# Side-chain swaps in a minibinder against a RimI-like acetylase

The site on the ribosomal protein S18 acetylase RimI-like enzyme from Streptomyces posed a problem of mixed chemistry. Its helices placed glutamates and arginines close to aromatic and small nonpolar residues, so a binder had to accommodate both signs of charge alongside hydrophobic surface. All structures and outcomes described here were computed predictions, and none was measured experimentally.

Target sequence: MIRTAMPADLDAIVRLHTEARATYYRGHLPEEEYAGPEEAARSRAGWERAIDRDGATVLCAERDGVLAGIAAHAVRDGVMHLSQLHVAPARWREGIGTELHAACVAAWQRDGVADACLEVFIHNTRAQSFYVSHGWAPDPAHPRAGTHLVLRLAVPVAPHPPR

Starting minibinder, 87 residues: STAARIRAVLDPSFDRWIDKYFAGAFTAEDRREVLADLRESVEASDLSPEEAAALRRILDEAEAESERFSDVTQLFSFIYRRARKLQ

Here is the predicted structure of the unmutated complex.
Amino acid sequence: MIRTAMPADLDAIVRLHTEARATYYRGHLPEEEYAGPEEAARSRAGWERAIDRDGATVLCAERDGVLAGIAAHAVRDGVMHLSQLHVAPARWREGIGTELHAACVAAWQRDGVADACLEVFIHNTRAQSFYVSHGWAPDPAHPRAGTHLVLRLAVPVAPHPPR
Amino acid sequence: STAARIRAVLDPSFDRWIDKYFAGAFTAEDRREVLADLRESVEASDLSPEEAAALRRILDEAEAESERFSDVTQLFSFIYRRARKLQ
């Protein structure tokens, strides 16, 4: 089940986010930079604000009443960003990422969003493969932003116009 | 305390930038923008000269290490970690 995140989800979201990030940062960044107490505090504040503010959407994927995945998207400088998409490592290969992604695309279609972008860590090859398989491609103008690849999606037209 | 007073300068900046950059790319230009804004906040603050110098030193270190910060939270956590060690 996909649903909008609520303040009560915050602890579980932060735990899942840290767990997911560790799978691709370990061995590439010092641990304190993705899992240390201060990074956890800064990330918690970011999630809390994203849950509470207008213009940001945070989604939860639940399985058997347990948080199994999270996604976030928001407009920044006139461009839609898929800013977060994570699945609990123990729940990989259950279609949760695809379900979260489809929910994001459906929301974009309803809102008339034509294009979206994202950034993915250069060493996160699992996520890169996932996004390519879902129609994302390198941004031809700016394919790289520091340690991240920049990808874009032309949002598919819905089979029936929303409304 | 010094750490508490410096945190009072940092918190409004973090609140301002987290909304913008938590949801997207955090480039070298973005890092420069955030650091420049923080330097302006130091100069507009009521920090003592010693407190302001301590925070400027932390911002200098953050700028020197800036290529490591691919997320806005990583930049701020670097700064907050160092500010917390001040007494």
């Amino acid at each position: 089940m996909i649903r909008t995140a609520m303040p009560a989800d915050l602890d579980a979201i932060v735990r899942l986010h840290t767990e997911a990030r560790a799978t691709y940062y370990r061995g590439h960044l010092p641990e304190e930079e993705y899992a240390g107490p201060e990074e956890a505090a800064r990330s918690r504040a970011g999630w809390e604000r994203a849950i509470d503010r207008d213009g940001a959407t945070v989604l939860c994927a639940e399985r058997d009443g347990v948080l199994a995945g999270i996604a976030a998207h928001a407009v920044r400088d006139g461009v839609m960003h898929l800013s977060q998409l994570h699945v609990a490592p123990a729940r990989w290969r259950e279609g949760i990422g695809t379900e979260l992604h489809a929910a994001c695309v459906a929301a974009w279609q309803r809102d008339g969003v034509a294009d979206a972008c994202l950034e993915v860590f250069i060493h996160n090859t699992r996520a890169q493969s996932f996004y390519v398989s879902h129609g994302w491609a390198p941004d031809p103008a700016h394919p790289r932003a520091g340690t991240h690849l920049v990808l874009r999606l032309a949002v598919p037209v819905a089979p029936h116009p929303p409304r | 305390s010094t750490a508490a007073r410096i945190r009072a300068v940092l918190d409004p900046s973090f609140d301002r930038w987290i909304d913008k950059y938590f949801a997207g790319a955090f480039t070298a230009e973005d890092r420069r923008e955030v650091l420049a804004d923080l330097r302006e906040s130091v100069e507009a603050s009521d920090l003592s000269p010693e407190e302001a110098a301590a925070l400027r030193r932390i911002l200098d270190e953050a700028e020197a290490e800036s290529e490591r910060f691919s997320d806005v939270t990583q930049l701020f956590s670097f700064i907050y970690r160092r500010a917390r060690k001040l007494q």

Each step made one or more swaps in the incumbent, the best design up to that point, and was judged against it.

## 1. Y21D

Binder Y21, in helix 1, rested against target R76. The predicted effect of swapping it for aspartate was strongly negative, and the starting design remained the incumbent. The variant could not be placed reliably on the target. Although aspartate can pair with arginine, its short side chain probably could not replace the broad face of the ring.

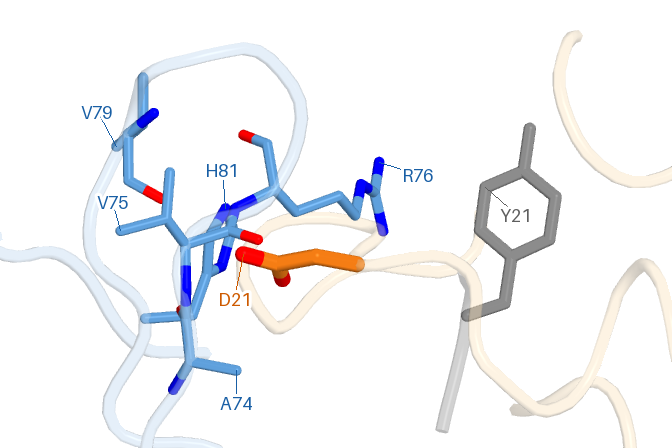
Y21D laid onto the earlier pose, with the old side chain gray, the new one orange, and target residues including R76 and H81 blue. Throughout, dashed lines are the polar contacts of just the one model drawn; the text counts only contacts that most of the models share.

## 2. G24K

Lysine replaced G24, a binder loop residue that only grazed target R76, H81 and S83. The swap was predicted to be severely damaging and was dropped. No dependable binding geometry emerged, possibly because a positive charge had been introduced near R76.

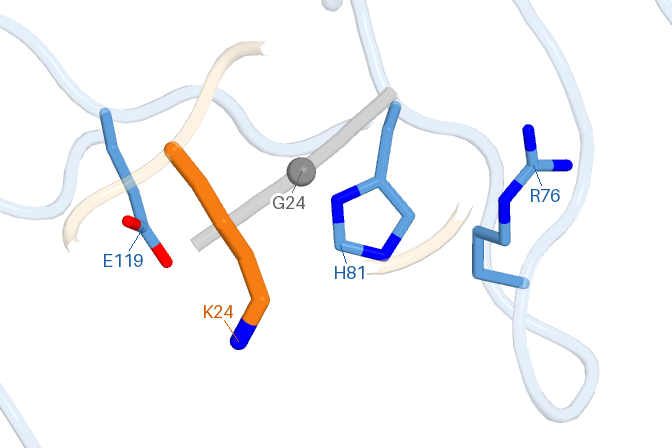
G24K beside target R76, H81 and E119.

## 3. T73S and Q74H

In binder helix 4, T73 hydrogen-bonded to target E39 and lay against R42, while Q74 made a backbone hydrogen bond to E39. Swapping them for serine and histidine was computed to be unfavorable, and neither swap was kept.

S73 touched target R42 and hydrogen-bonded to its backbone, while H74 merely brushed Y25, L29, E33 and E39. Losing the bonds to E39 may have outweighed gains elsewhere, including a salt bridge from binder R81 to target E33. Neither swap could be blamed individually.

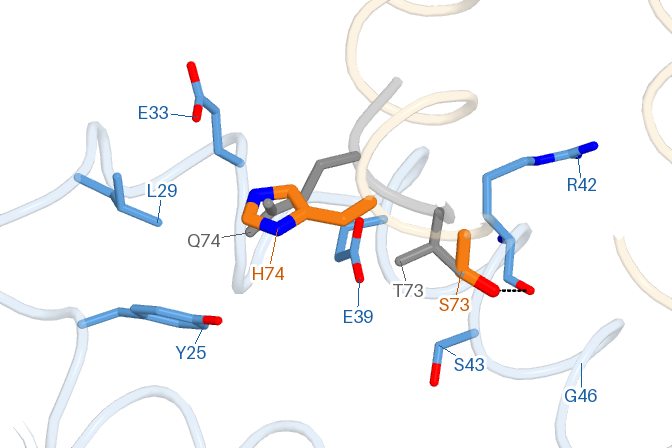
T73S and Q74H with target Y25, L29, E33, E39 and R42.

## 4. F22R

Binder loop residue F22 lay across target G46 and W47. Arginine there had a large negative predicted effect, so phenylalanine stayed. The variant's placement was uncertain, but a charged group would plausibly be a poor substitute for a flat, nonpolar ring against glycine and tryptophan.

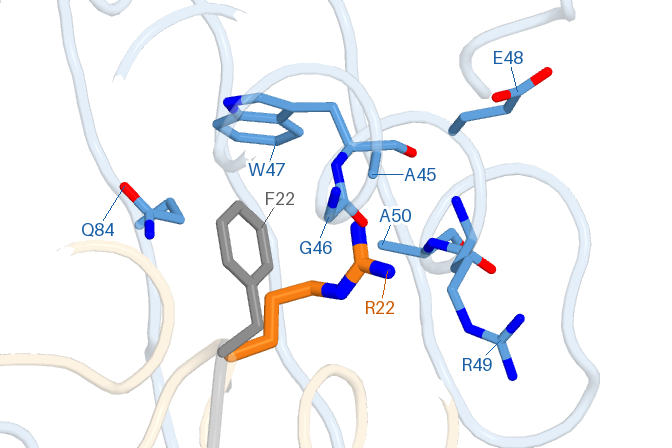
F22R laid onto the earlier pose near target G46, W47, R49 and A50.

## 5. Q74M

Binder Q74, with its backbone hydrogen bond to target E39, was changed to methionine. This was predicted to be advantageous, and the variant became the incumbent. M74 preserved that bond and settled against target Y25 and L29, although binder D19 lost its salt bridge to R53. The flexible, nonpolar side chain probably covered this hydrophobic patch better than an amide had.

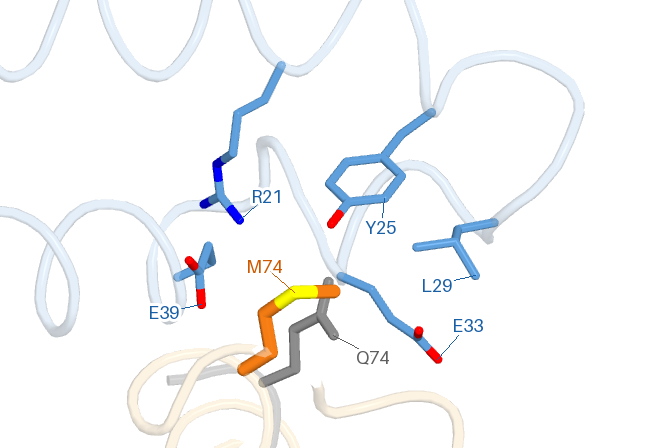
Q74M among target R21, Y25, L29, E33 and E39.

## 6. I18H

Histidine replaced binder I18, which contacted target G46 and R49 from helix 1. The result was computed to be highly unfavorable, and the incumbent stood. No trustworthy complex was obtained. A polar ring may have fitted badly where isoleucine had met the target helix.

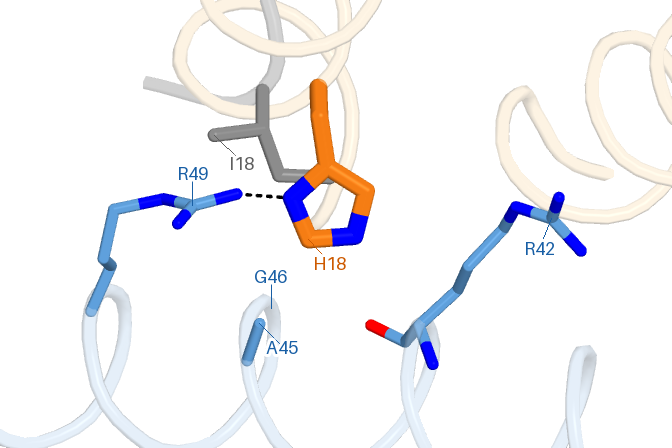
I18H facing target R42, A45, G46 and R49.

## 7. G24Y

Binder G24, at the fringe of target R76, H81 and S83, became tyrosine. The swap was predicted to be tolerated, with essentially no change, and was not carried forward.

Y24 leaned on target R76 and H81, and nearby binder residues gained contacts with Q84, A145 and H148. Losses apparently offset these gains, among them the backbone hydrogen bond from binder A23 to target S83. Since tyrosine fitted, bulk alone was unlikely to explain the lysine result.

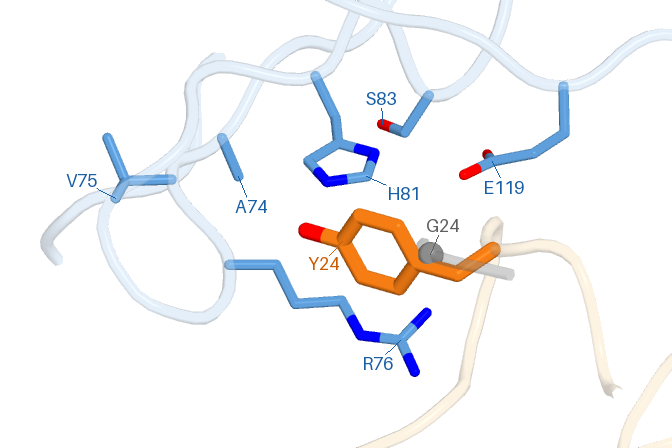
G24Y near target R76, H81 and S83, with the old binder laid onto the new pose.

## 8. I18Q

Glutamine was substituted for binder I18, the neighbor of target G46 and R49. The predicted effect was sharply negative, and the swap was discarded. The variant had no credible docked arrangement. Together with the histidine result, this suggested that the position needed a nonpolar side chain.

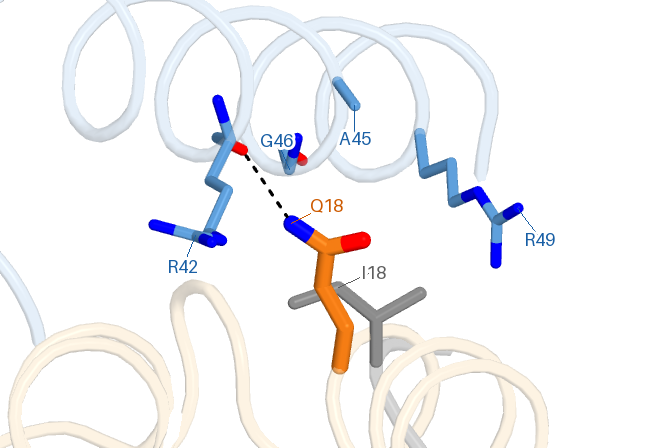
I18Q alongside target R42, A45, G46 and R49.

## 9. T73E and M74W

Binder T73 hydrogen-bonded to target E39 and touched R42 and S43, while M74 covered Y25 and L29 and kept its backbone bond to E39. Introducing glutamate and tryptophan together was predicted to be very damaging, leaving the incumbent unchanged. New contacts could not be assigned reliably. Glutamate might have repelled E39, or tryptophan might have been too large, but the pair did not separate these possibilities.

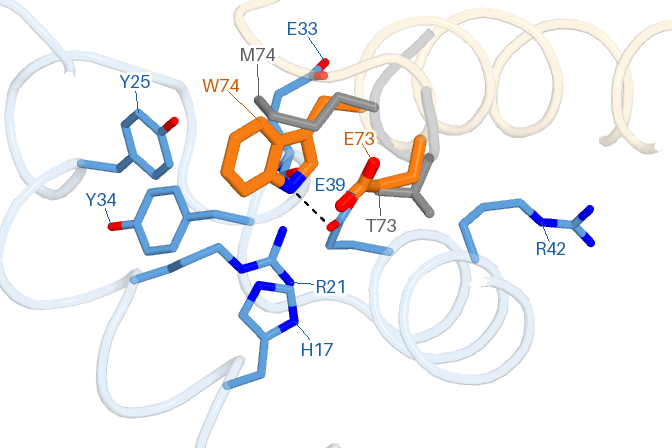
T73E and M74W with target Y25, Y34, E39 and R42.

## 10. D19E and F22H

In binder helix 1, D19 formed a salt bridge with target R49 and a backbone hydrogen bond to R53. Binder F22 contacted G46, W47 and A50. Their swaps to glutamate and histidine were computed to be strongly unfavorable and were rejected. The binding mode was unresolved. A more polar ring at position 22 was a plausible cause, given F22R, though the longer acid could also have contributed.

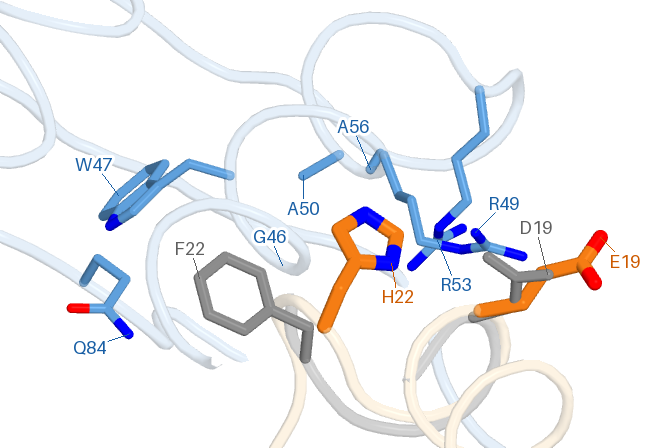
D19E and F22H laid onto the earlier pose near target G46, W47, R49 and R53.

## 11. F22D and S77R

Aspartate replaced binder F22 over target G46, W47 and A50. Arginine replaced S77 in binder helix 4, which touched E38 and E39 and hydrogen-bonded to the latter. The combined predicted effect was heavily negative, and both swaps were dropped. No reliable complex resulted. Placing charge on the nonpolar patch could have sufficed, so the effect of S77R itself remained unknown.

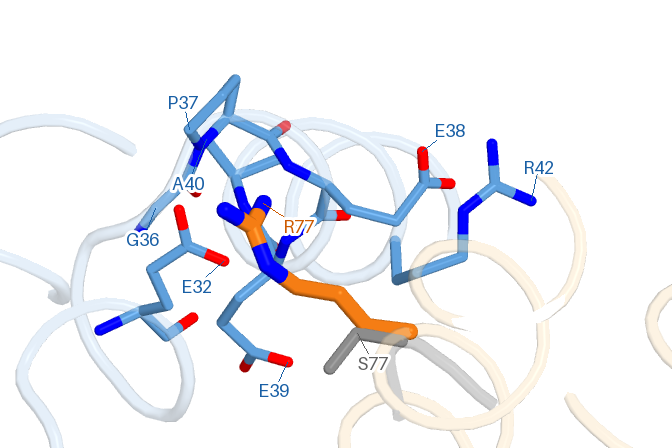
S77R laid onto the earlier pose near target E32, E38, E39 and R42.

## 12. Y80E

Binder Y80, in helix 4, lay against target E38 and R42. Glutamate in its place was computed to be favorable and joined M74 in the incumbent.

E80 still touched E38 and formed a salt bridge with R42. Binder D11 also paired with R42, and binder D19 regained its bridge to R53, while D15 lost a backbone hydrogen bond to target R49. Charge pairing with the arginines probably outweighed any repulsion from E38.

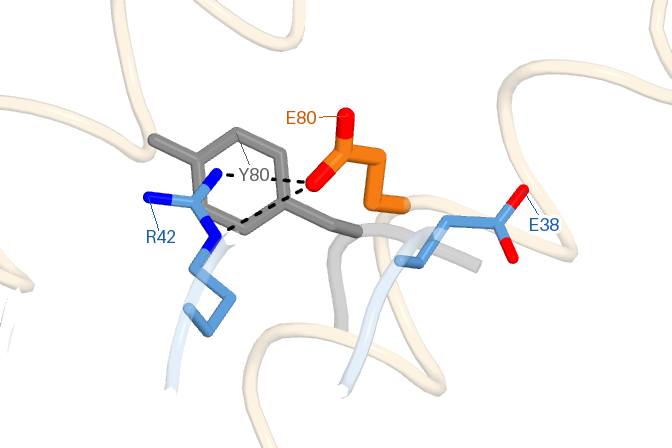
Y80E next to target E38 and R42.

## 13. D19E and F76W

Binder D19 was salt-bridged to target R49 and R53, while F76, in helix 4, had only glancing contact with R42. Enlarging them to glutamate and tryptophan was predicted to be severely damaging, and the incumbent was retained. With no dependable placement, contacts could not explain the result. D19E had now appeared in two damaging pairs, which cast suspicion on it without isolating it.

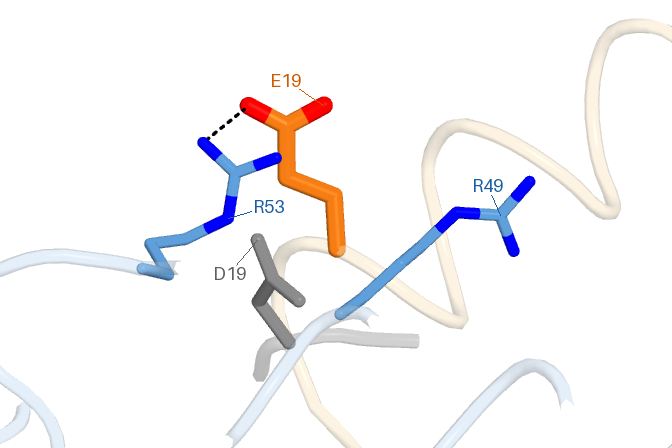
D19E beside target R49 and R53.

## 14. M74F

In the incumbent, binder M74 now contacted target Y25, E33 and Y34, retaining its backbone bond to E39. The predicted effect of phenylalanine was about neutral, so methionine stayed. F74 kept the bond and touched R21, Y25, L29, Y34 and E39. Either hydrophobic side chain seemed sufficient to cover the patch.

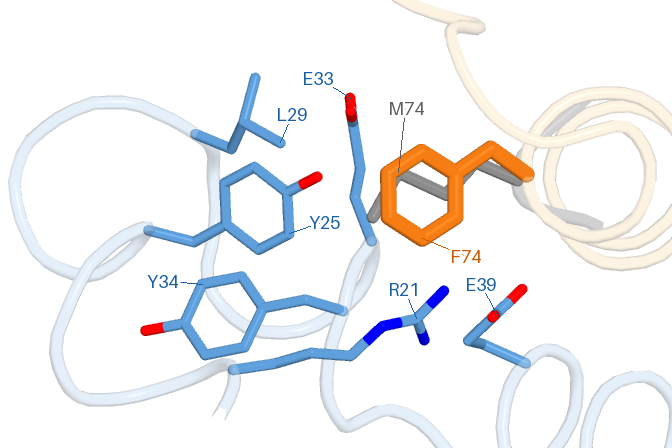
M74F among target R21, Y25, L29, Y34 and E39.

## 15. I18V and A23P

Binder I18 rested on target G46 and R49, and binder loop residue A23 scarcely reached S83. Swapping them for valine and proline was predicted to be advantageous, and both entered the incumbent.

V18 kept the R49 contact, while P23 nestled against target W47 and Q84 and made a backbone hydrogen bond to Q84. Binder F22 gained a backbone bond to R53, although D15 lost its salt bridge to target R49. Proline may have stiffened the loop and extended its nonpolar face while valine preserved aliphatic character, but neither was tested alone.

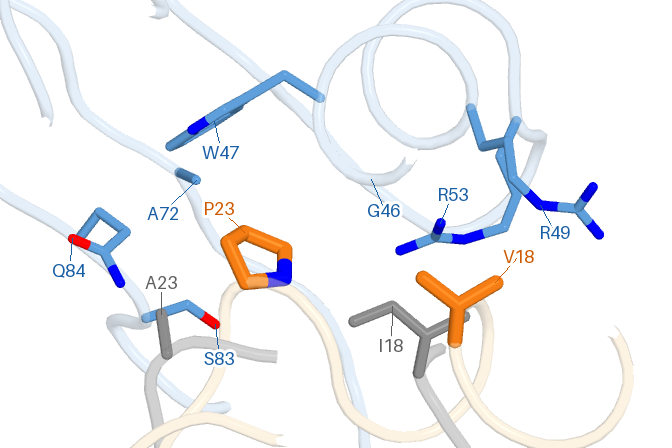
I18V and A23P with target G46, W47, R49, S83 and Q84.

## The resulting design and what the target favored

The best design carried I18V, A23P, Q74M and Y80E, and was computed to be far more favorable than the start, with a confidently predicted interface.

Final sequence: STAARIRAVLDPSFDRWVDKYFPGAFTAEDRREVLADLRESVEASDLSPEEAAALRRILDEAEAESERFSDVTMLFSFIERRARKLQ

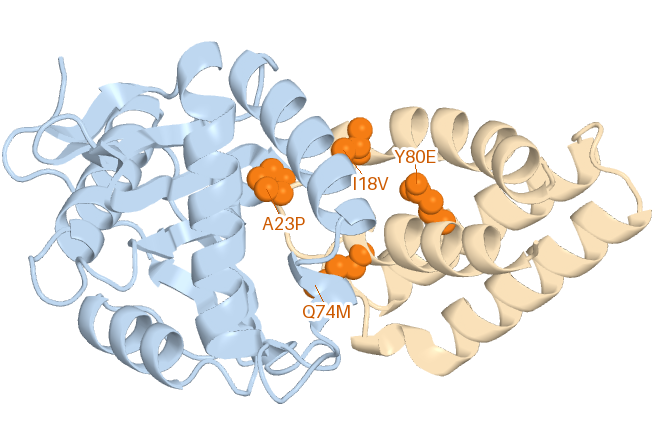
The final complex, with the target pale blue, the binder pale orange, and side chains that differ from the start as orange spheres.

The predictions favored nonpolar cover for two target patches. Around G46, W47 and R49, they favored phenylalanine at binder position 22 and an aliphatic residue at 18, with V18 and P23 doing best as a pair. Near target Y25 and Y34, they favored methionine or phenylalanine at 74.

Around these patches, the favored design matched the target's charges. Binder D11 and E80 paired with target R42, D19 with R49 and R53, D30 with R76, and D71 with R21, while binder R68, R81 and R84 met target glutamates. Binder T73 and S77 hydrogen-bonded to E39, and the ring of binder Y21 lay against R76.

The predictions argued against polar residues at binder position 18, aspartate at 21, charge at 22 and lysine at 24. Lengthening D19 or replacing T73 also appeared unfavorable, although that evidence came only from paired swaps.